# Side-chain replacements in a nanobody against a Weiservirinae head-to-tail connector protein

The target is a head-to-tail connector protein from Weiservirinae, or possibly one domain of it: MTPTVGRVVHYRRPGRPDAPPQAAIITDVGPDTEDGSMPAVALAVLDSANACVRFLSDVPFTYVPTPGHWSWPPRV

The starting binder is a nanobody of 120 residues: ELQLVESGGGLVQAGGSLTVSCAASGDTSNIDAMGWSRQAPGKERELVAEIFNRGARHYADTVKGRFTISRDNAKNTLYLQMNSLKPEDTAMYYCAAFEAPDDGLQYSHWGQGTQVTVSG

Predicted complex (target, then binder):
Amino acid sequence: MTPTVGRVVHYRRPGRPDAPPQAAIITDVGPDTEDGSMPAVALAVLDSANACVRFLSDVPFTYVPTPGHWSWPPRV
Amino acid sequence: ELQLVESGGGLVQAGGSLTVSCAASGDTSNIDAMGWSRQAPGKERELVAEIFNRGARHYADTVKGRFTISRDNAKNTLYLQMNSLKPEDTAMYYCAAFEAPDDGLQYSHWGQGTQVTVSG
């Protein structure tokens, strides 16, 4: 439910509609929302195609993986 | 067992309006959010709108201002009111329910979909 620092999540890149989600680690959690939506987070995104880590701030959440947003990994 | 059944799809002219519905039955006690996604032929399923248990709503940029998500808790029914429809809105519309347990993994339940076709 509430995200915590160190949790592995999924991130979808903006502008890459065909690309699968990237693995990312929550590095900071924004303030609680008053409306019950998920807080925005800071991420370390593992970019394997470019062999680097990208650090992002203020990344918003969606349940359905969406460009520019973080999501929970699916239970399989 | 949770089941989701969509209805209300159909053929509508551009500029028109349509409401699709999703009846939820079974065990709804663990659902953290519900939403609508859509999939056009040859494209990936994309978010349309979601509504959190506490009432927060989120919309894709492409539908914001035109679509409204709502939920009737007494009927366990989710709605999507679609106004100012465009041919680009043509897709199969899927109802979804999401569980996000403490382990940080998401379980997603999907209906079979209802077709919305916008002509003109």

The site consists mostly of target loops: Asp35 to Ser37, Thr62 to Val64, and Trp72 to Arg75 near the end of the chain. The nanobody's CDR2 meets the first stretch and its CDR3 runs along the last, while all three CDRs and part of the framework gather around the middle one. Residues are numbered sequentially along each chain, without an antibody numbering scheme.

Every structure here is computed, and every verdict on binding comes from a prediction rather than a measurement. Each trial makes one replacement in the reference, meaning the best design so far, and is compared with it.

Trial 1. We begin in CDR3 with A100V. The binder's Ala100 only grazes Met1, Tyr63 and Trp72 of the target. The variant ranks far better and becomes the reference. Valine rests against all three residues, and its extra methyl groups probably fill a hydrophobic space that alanine leaves open. Elsewhere, the binder's Glu50 gains a hydrogen bond to the backbone of target Val64, and its Gln106 loses contact with target Trp72.

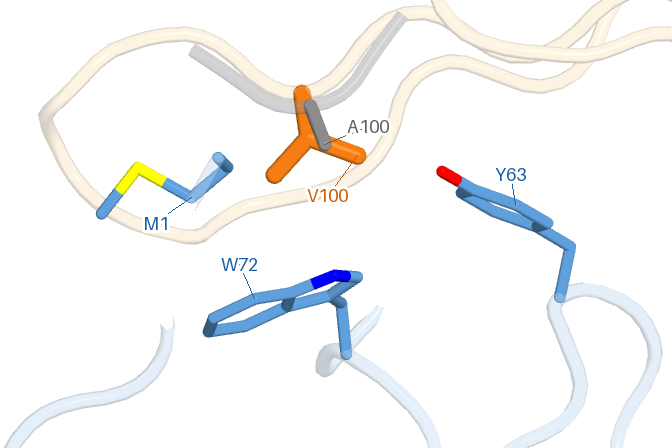
A100V beside Met1, Tyr63 and Trp72, with the old side chain in gray, the new one in orange and the target's residues in blue. In every panel, a dashed line is a polar contact in that particular model; a bond that most other predictions lack is treated as absent in the text.

Trial 2. Q106L changes a CDR3 glutamine that lies against target Tyr63 and hydrogen-bonds to its backbone, while pairing main chain to main chain with target Pro73 and Arg75. This design ranks far worse. Leucine keeps the pairing and touches Tyr63 and Trp72, but has no polar group for the Tyr63 backbone, and the binder's Val100 slips off that tyrosine. The missing hydrogen bond is the likely cost, since a backbone group covered by an interface still needs a partner.

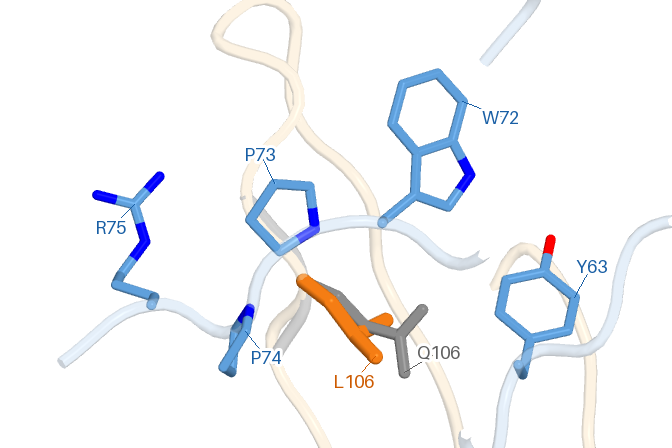
Q106L with target Tyr63, Trp72, Pro73, Pro74 and Arg75.

Trial 3. In CDR2, R54T puts a short, branched threonine in place of an arginine that leans on target Gly36. The result ranks far worse, so arginine stays. The prediction cannot place this variant reliably on the target, which leaves us no new contacts to read. Length or positive charge may matter beside a target loop that carries Glu34 and Asp35, but that is conjecture.

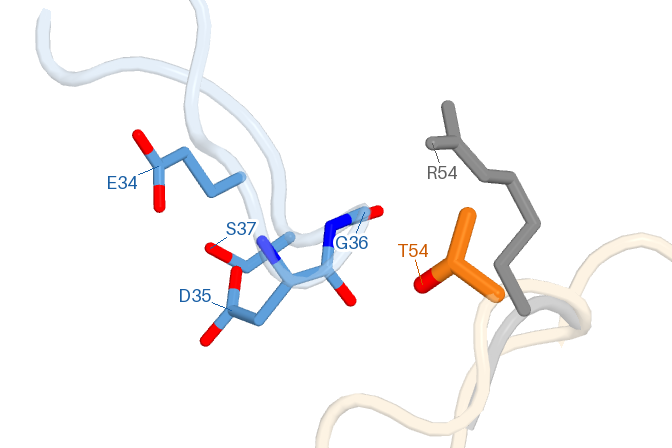
R54T, laid onto the earlier design's pose, near target Glu34, Asp35, Gly36 and Ser37.

Trial 4. Back in CDR3, Y107T removes a tyrosine that both lies against target Arg75 and hydrogen-bonds to it. The threonine version ranks better, and the reference now carries A100V/Y107T. Thr107 hardly reaches Arg75, so the contacts do not explain the gain. A smaller, beta-branched residue might suit the shape of the binder's loop here.

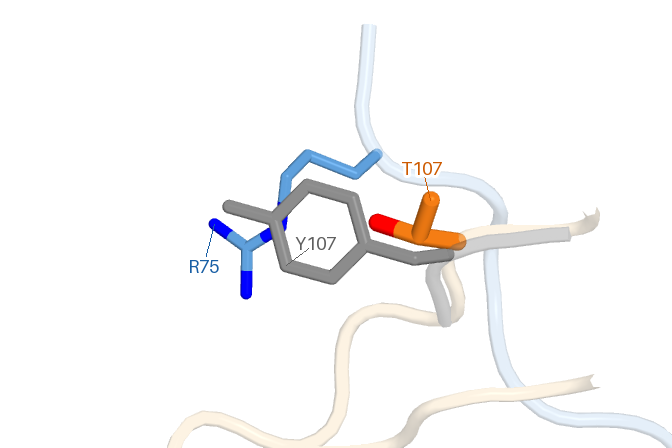
Y107T next to target Arg75.

Trial 5. L105Y brings an aromatic ring to a CDR3 position where leucine sits against target Pro73 and Arg75. The ranking is essentially unchanged, and we keep leucine. Tyrosine touches the same residues, and the model adds a backbone hydrogen bond to Arg75. Leucine seems already to cover the useful surface.

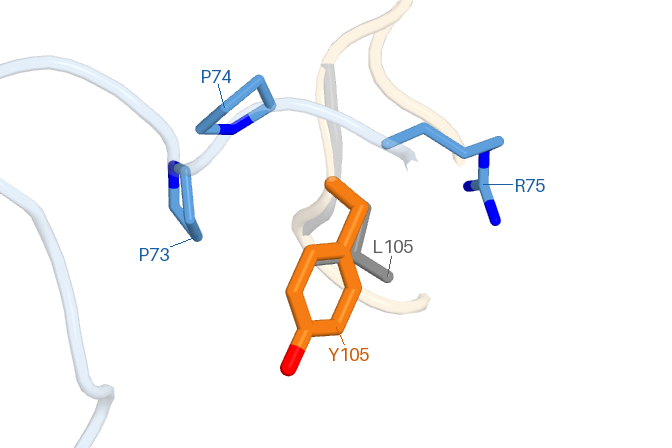
L105Y alongside target Pro73, Pro74 and Arg75.

Trial 6. Q106I returns to the glutamine that touches target Tyr63 and bonds to its backbone. Isoleucine ranks worse than the reference and is set aside. Like leucine, it contacts target Tyr63 and Trp72 and preserves the main-chain pairing with Pro73 and Arg75, yet loses the bond to Tyr63. Two differently shaped hydrophobic residues now share that loss, which points to the glutamine's amide as the valuable part.

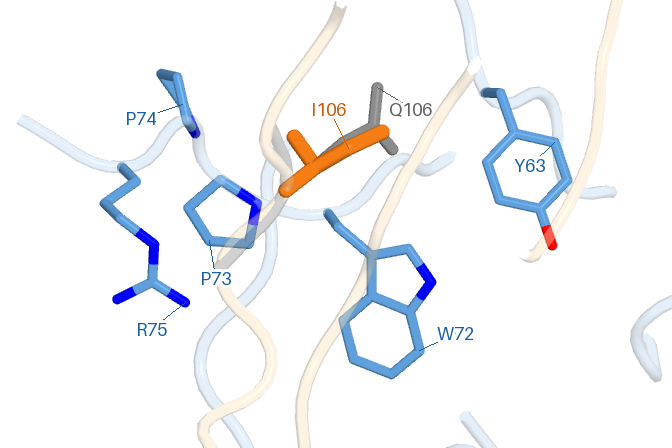
Q106I among target Tyr63, Trp72 and Pro73 to Arg75.

Trial 7. With L105F, phenylalanine takes over the leucine's place against target Pro73 and Arg75. It ranks level with the reference and is not carried forward. Its contacts match those of tyrosine, including the backbone hydrogen bond to Arg75. This patch appears to accept a sizeable, largely nonpolar side chain, with or without a ring or a hydroxyl.

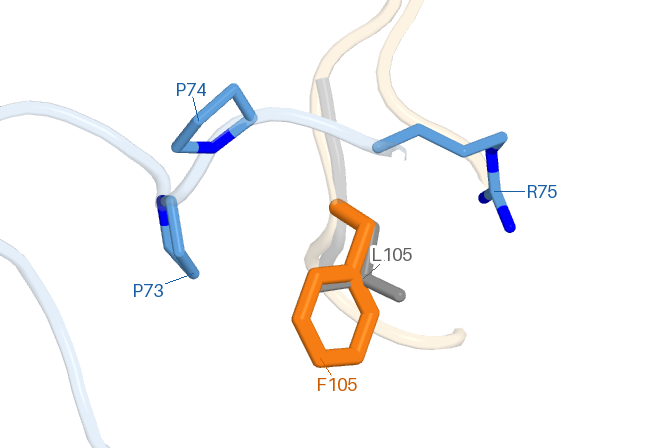
L105F with target Pro73, Pro74 and Arg75.

Trial 8. F52N exchanges a CDR2 phenylalanine, in contact with target Ser37, Met38, Phe61 and Tyr63, for a small polar residue. The design ranks better, making A100V/Y107T/F52N the reference. Asn52 gives up the ring's contacts and hydrogen-bonds to the backbone of target Gly36, which the binder's Ala56 now touches too. Glycine leaves its backbone accessible, and a compact amide plausibly lets CDR2 settle against this loop more comfortably than a ring does.

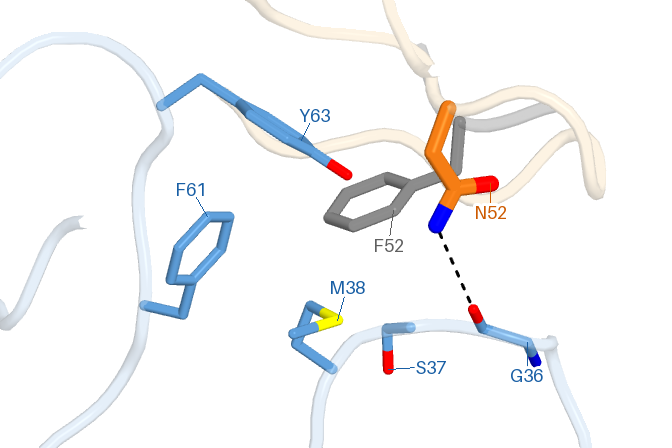
F52N amid target Gly36, Ser37, Met38, Phe61 and Tyr63.

Trial 9. Nearby, A56Q lengthens a CDR2 alanine that nestles against target Asp35, Gly36 and Ser37. Glutamine ranks worse, and alanine remains. The new residue keeps those contacts and adds a hydrogen bond to the Asp35 backbone, but the binder's Arg54 comes away from Gly36. The longer side chain may disturb the fit of its neighbors by more than the new bond repays.

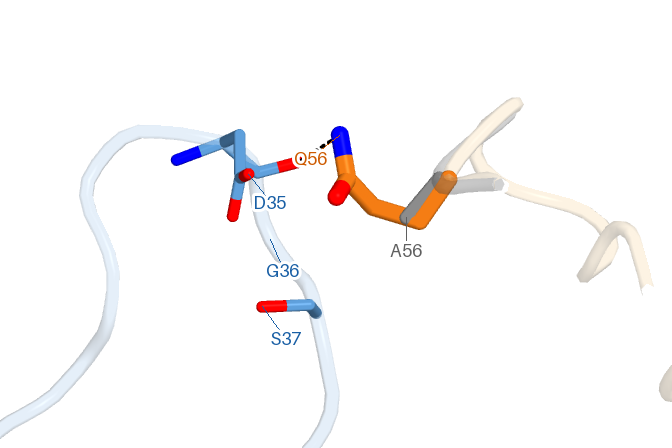
A56Q at the target loop of Asp35, Gly36 and Ser37.

Trial 10. Q106W puts the largest side chain where glutamine bonds to the backbone of target Tyr63. This variant ranks far worse and is dropped. Tryptophan keeps the main-chain pairing, touches target Pro65, Trp72, Pro73 and Pro74, and bonds to the Trp72 backbone, but abandons Tyr63. The binder's Asp32 and Asn52 pick up contacts with that tyrosine, while its Val100 loses target Met1, Tyr63 and Trp72 altogether. The indole probably crowds out the valine as well as forfeiting the glutamine's bond.

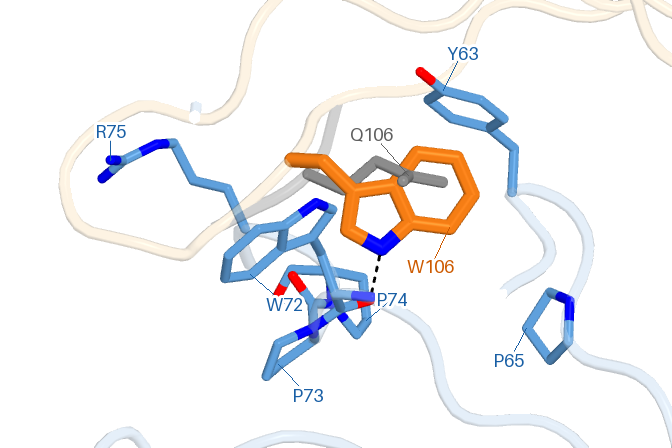
Q106W with target Tyr63, Pro65 and Trp72 to Arg75.

Trial 11. D102E adds a methylene to a CDR3 aspartate whose backbone hydrogen-bonds to target Arg7. The two designs rank about the same, so the reference stands. Glutamate makes the same bond and carries the same charge. Because the contact runs through the binder's main chain, side-chain length presumably matters little.

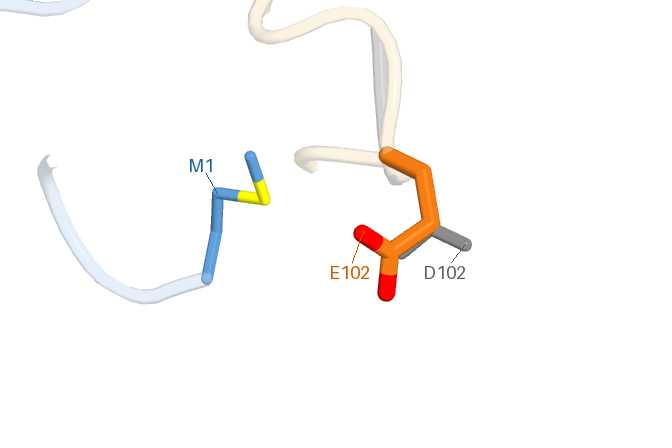
D102E shown with target Met1.

Trial 12. P101N replaces a CDR3 proline that only brushes target Met1 and Arg75. The ranking hardly moves, and proline is retained. Asparagine is just as peripheral, although the binder loses Val100's contact with target Tyr63, Asp102's bond to target Arg7 and Asp103's salt bridge with target Arg75. Those particular interactions may be dispensable while the rest of the interface holds.

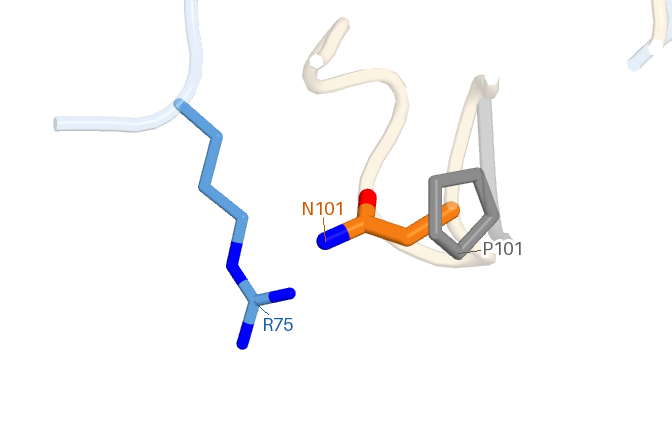
P101N near target Arg75.

Trial 13. In CDR1, A33W swaps an alanine resting on target Tyr63 for tryptophan. It ranks far worse, leaving the reference as it is. Trp33 touches target Ser37 as well as Tyr63, but the CDR2 contacts change around it. The binder's Asn52 trades its bond to the target backbone at Gly36 for one at Asp35, its Arg54 leaves Gly36, and its Glu50 leaves target Thr62. The likely reading is that the bulky ring displaces CDR2 from a better fit.

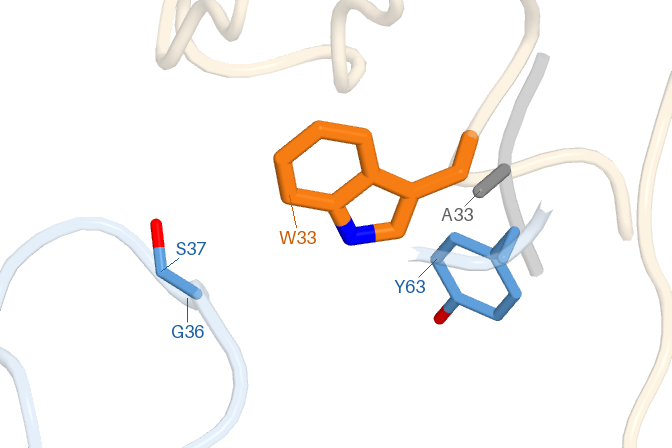
A33W beside target Gly36, Ser37 and Tyr63.

Trial 14. F98H alters a phenylalanine at the base of CDR3 that lies against target Tyr63 and Val64. Histidine ranks on a par with it and is not adopted. The smaller, more polar ring keeps Tyr63 and lets go of Val64. That loss may be cheap because the binder's Leu47 also covers this valine.

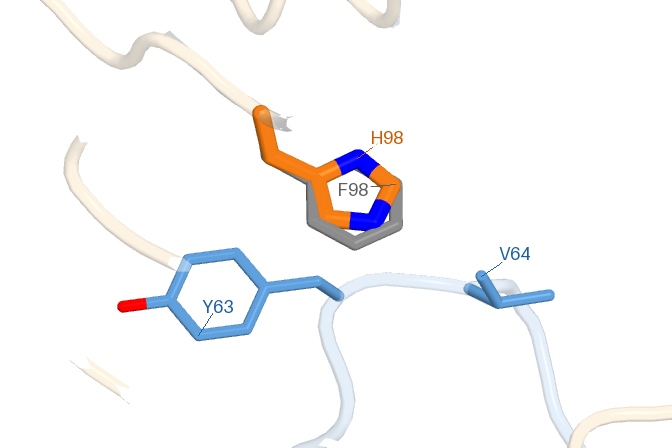
F98H facing target Tyr63 and Val64.

Trial 15. T107D places a negative charge in CDR3 where threonine scarcely meets target Arg75. We see no real change in rank, and threonine stays. Aspartate does contact Arg75 and forms a salt bridge with it, while the binder's Asp102 loses its backbone bond to target Arg7. An ion pair must compete with water for both partners, which may be why this one brings no net benefit.

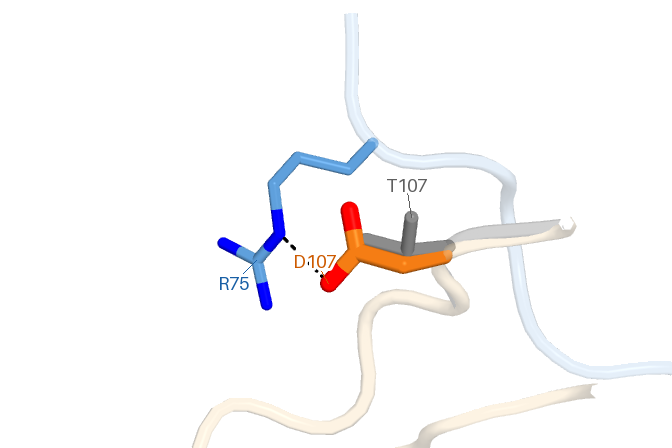
T107D beside target Arg75.

Trial 16. R54K substitutes lysine for the CDR2 arginine that leans on target Gly36. The variant ranks much like the reference, which keeps arginine. Lysine holds the same contact with Gly36. Set beside the threonine result, this suggests that the position needs a long, positively charged side chain, though these trials cannot separate length from charge.

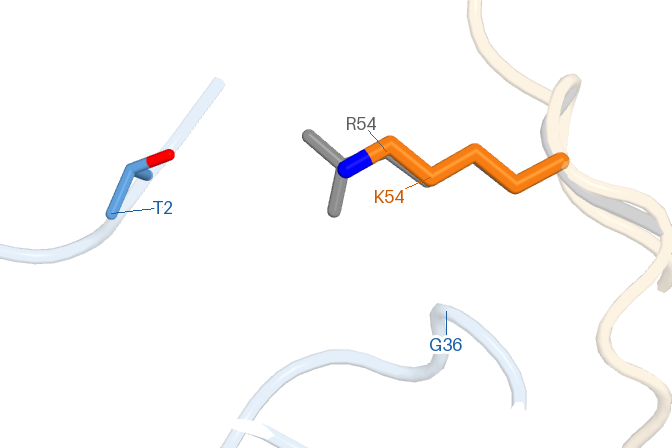
R54K with target Thr2 and Gly36.

Trial 17. F98Y adds a hydroxyl to the CDR3 ring that contacts target Tyr63 and Val64. Its rank is about the same, and phenylalanine is kept. Tyrosine preserves both contacts, although the binder's Val100 loses touch with Tyr63. All three rings tried at position 98 reach that target tyrosine, which may be enough here.

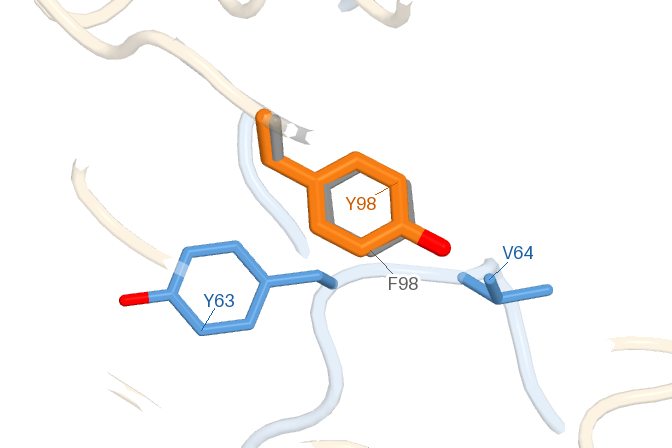
F98Y next to target Tyr63 and Val64.

The best design overall carries F52N/A100V/Y107T. It ranks far better than the start, and its interface is predicted with confidence.

Its sequence is: ELQLVESGGGLVQAGGSLTVSCAASGDTSNIDAMGWSRQAPGKERELVAEINNRGARHYADTVKGRFTISRDNAKNTLYLQMNSLKPEDTAMYYCAAFEVPDDGLQTSHWGQGTQVTVSG

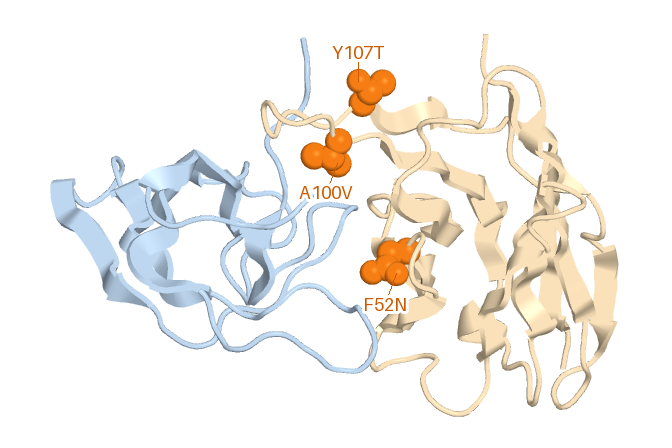
The whole final complex, with the target in pale blue, the binder in pale orange and the side chains of F52N/A100V/Y107T as orange spheres.

So what does this target want from a binder? The predictions favor a close fit around its Tyr63. On the binder, that means valine at position 100, reaching target Met1 and Trp72, and glutamine at 106, bonding to the Tyr63 backbone while its own main chain pairs with the target's tail. Alanine suits position 33, and phenylalanine, histidine or tyrosine serves at 98. The binder's Leu47, Glu50 and His58 also meet the loop around Tyr63, but no trial varies them.

Against the target's Gly36 loop, the predictions favor a small polar asparagine at binder position 52, a long basic residue at 54 and alanine at 56. Near target Arg75 they are more permissive: leucine, phenylalanine and tyrosine rank alike at 105, and threonine or aspartate is preferable to tyrosine at 107. What they disfavor is a hydrophobic replacement for Gln106, threonine at 54, and added bulk at 33 or 56, even when the larger side chain makes new contacts of its own.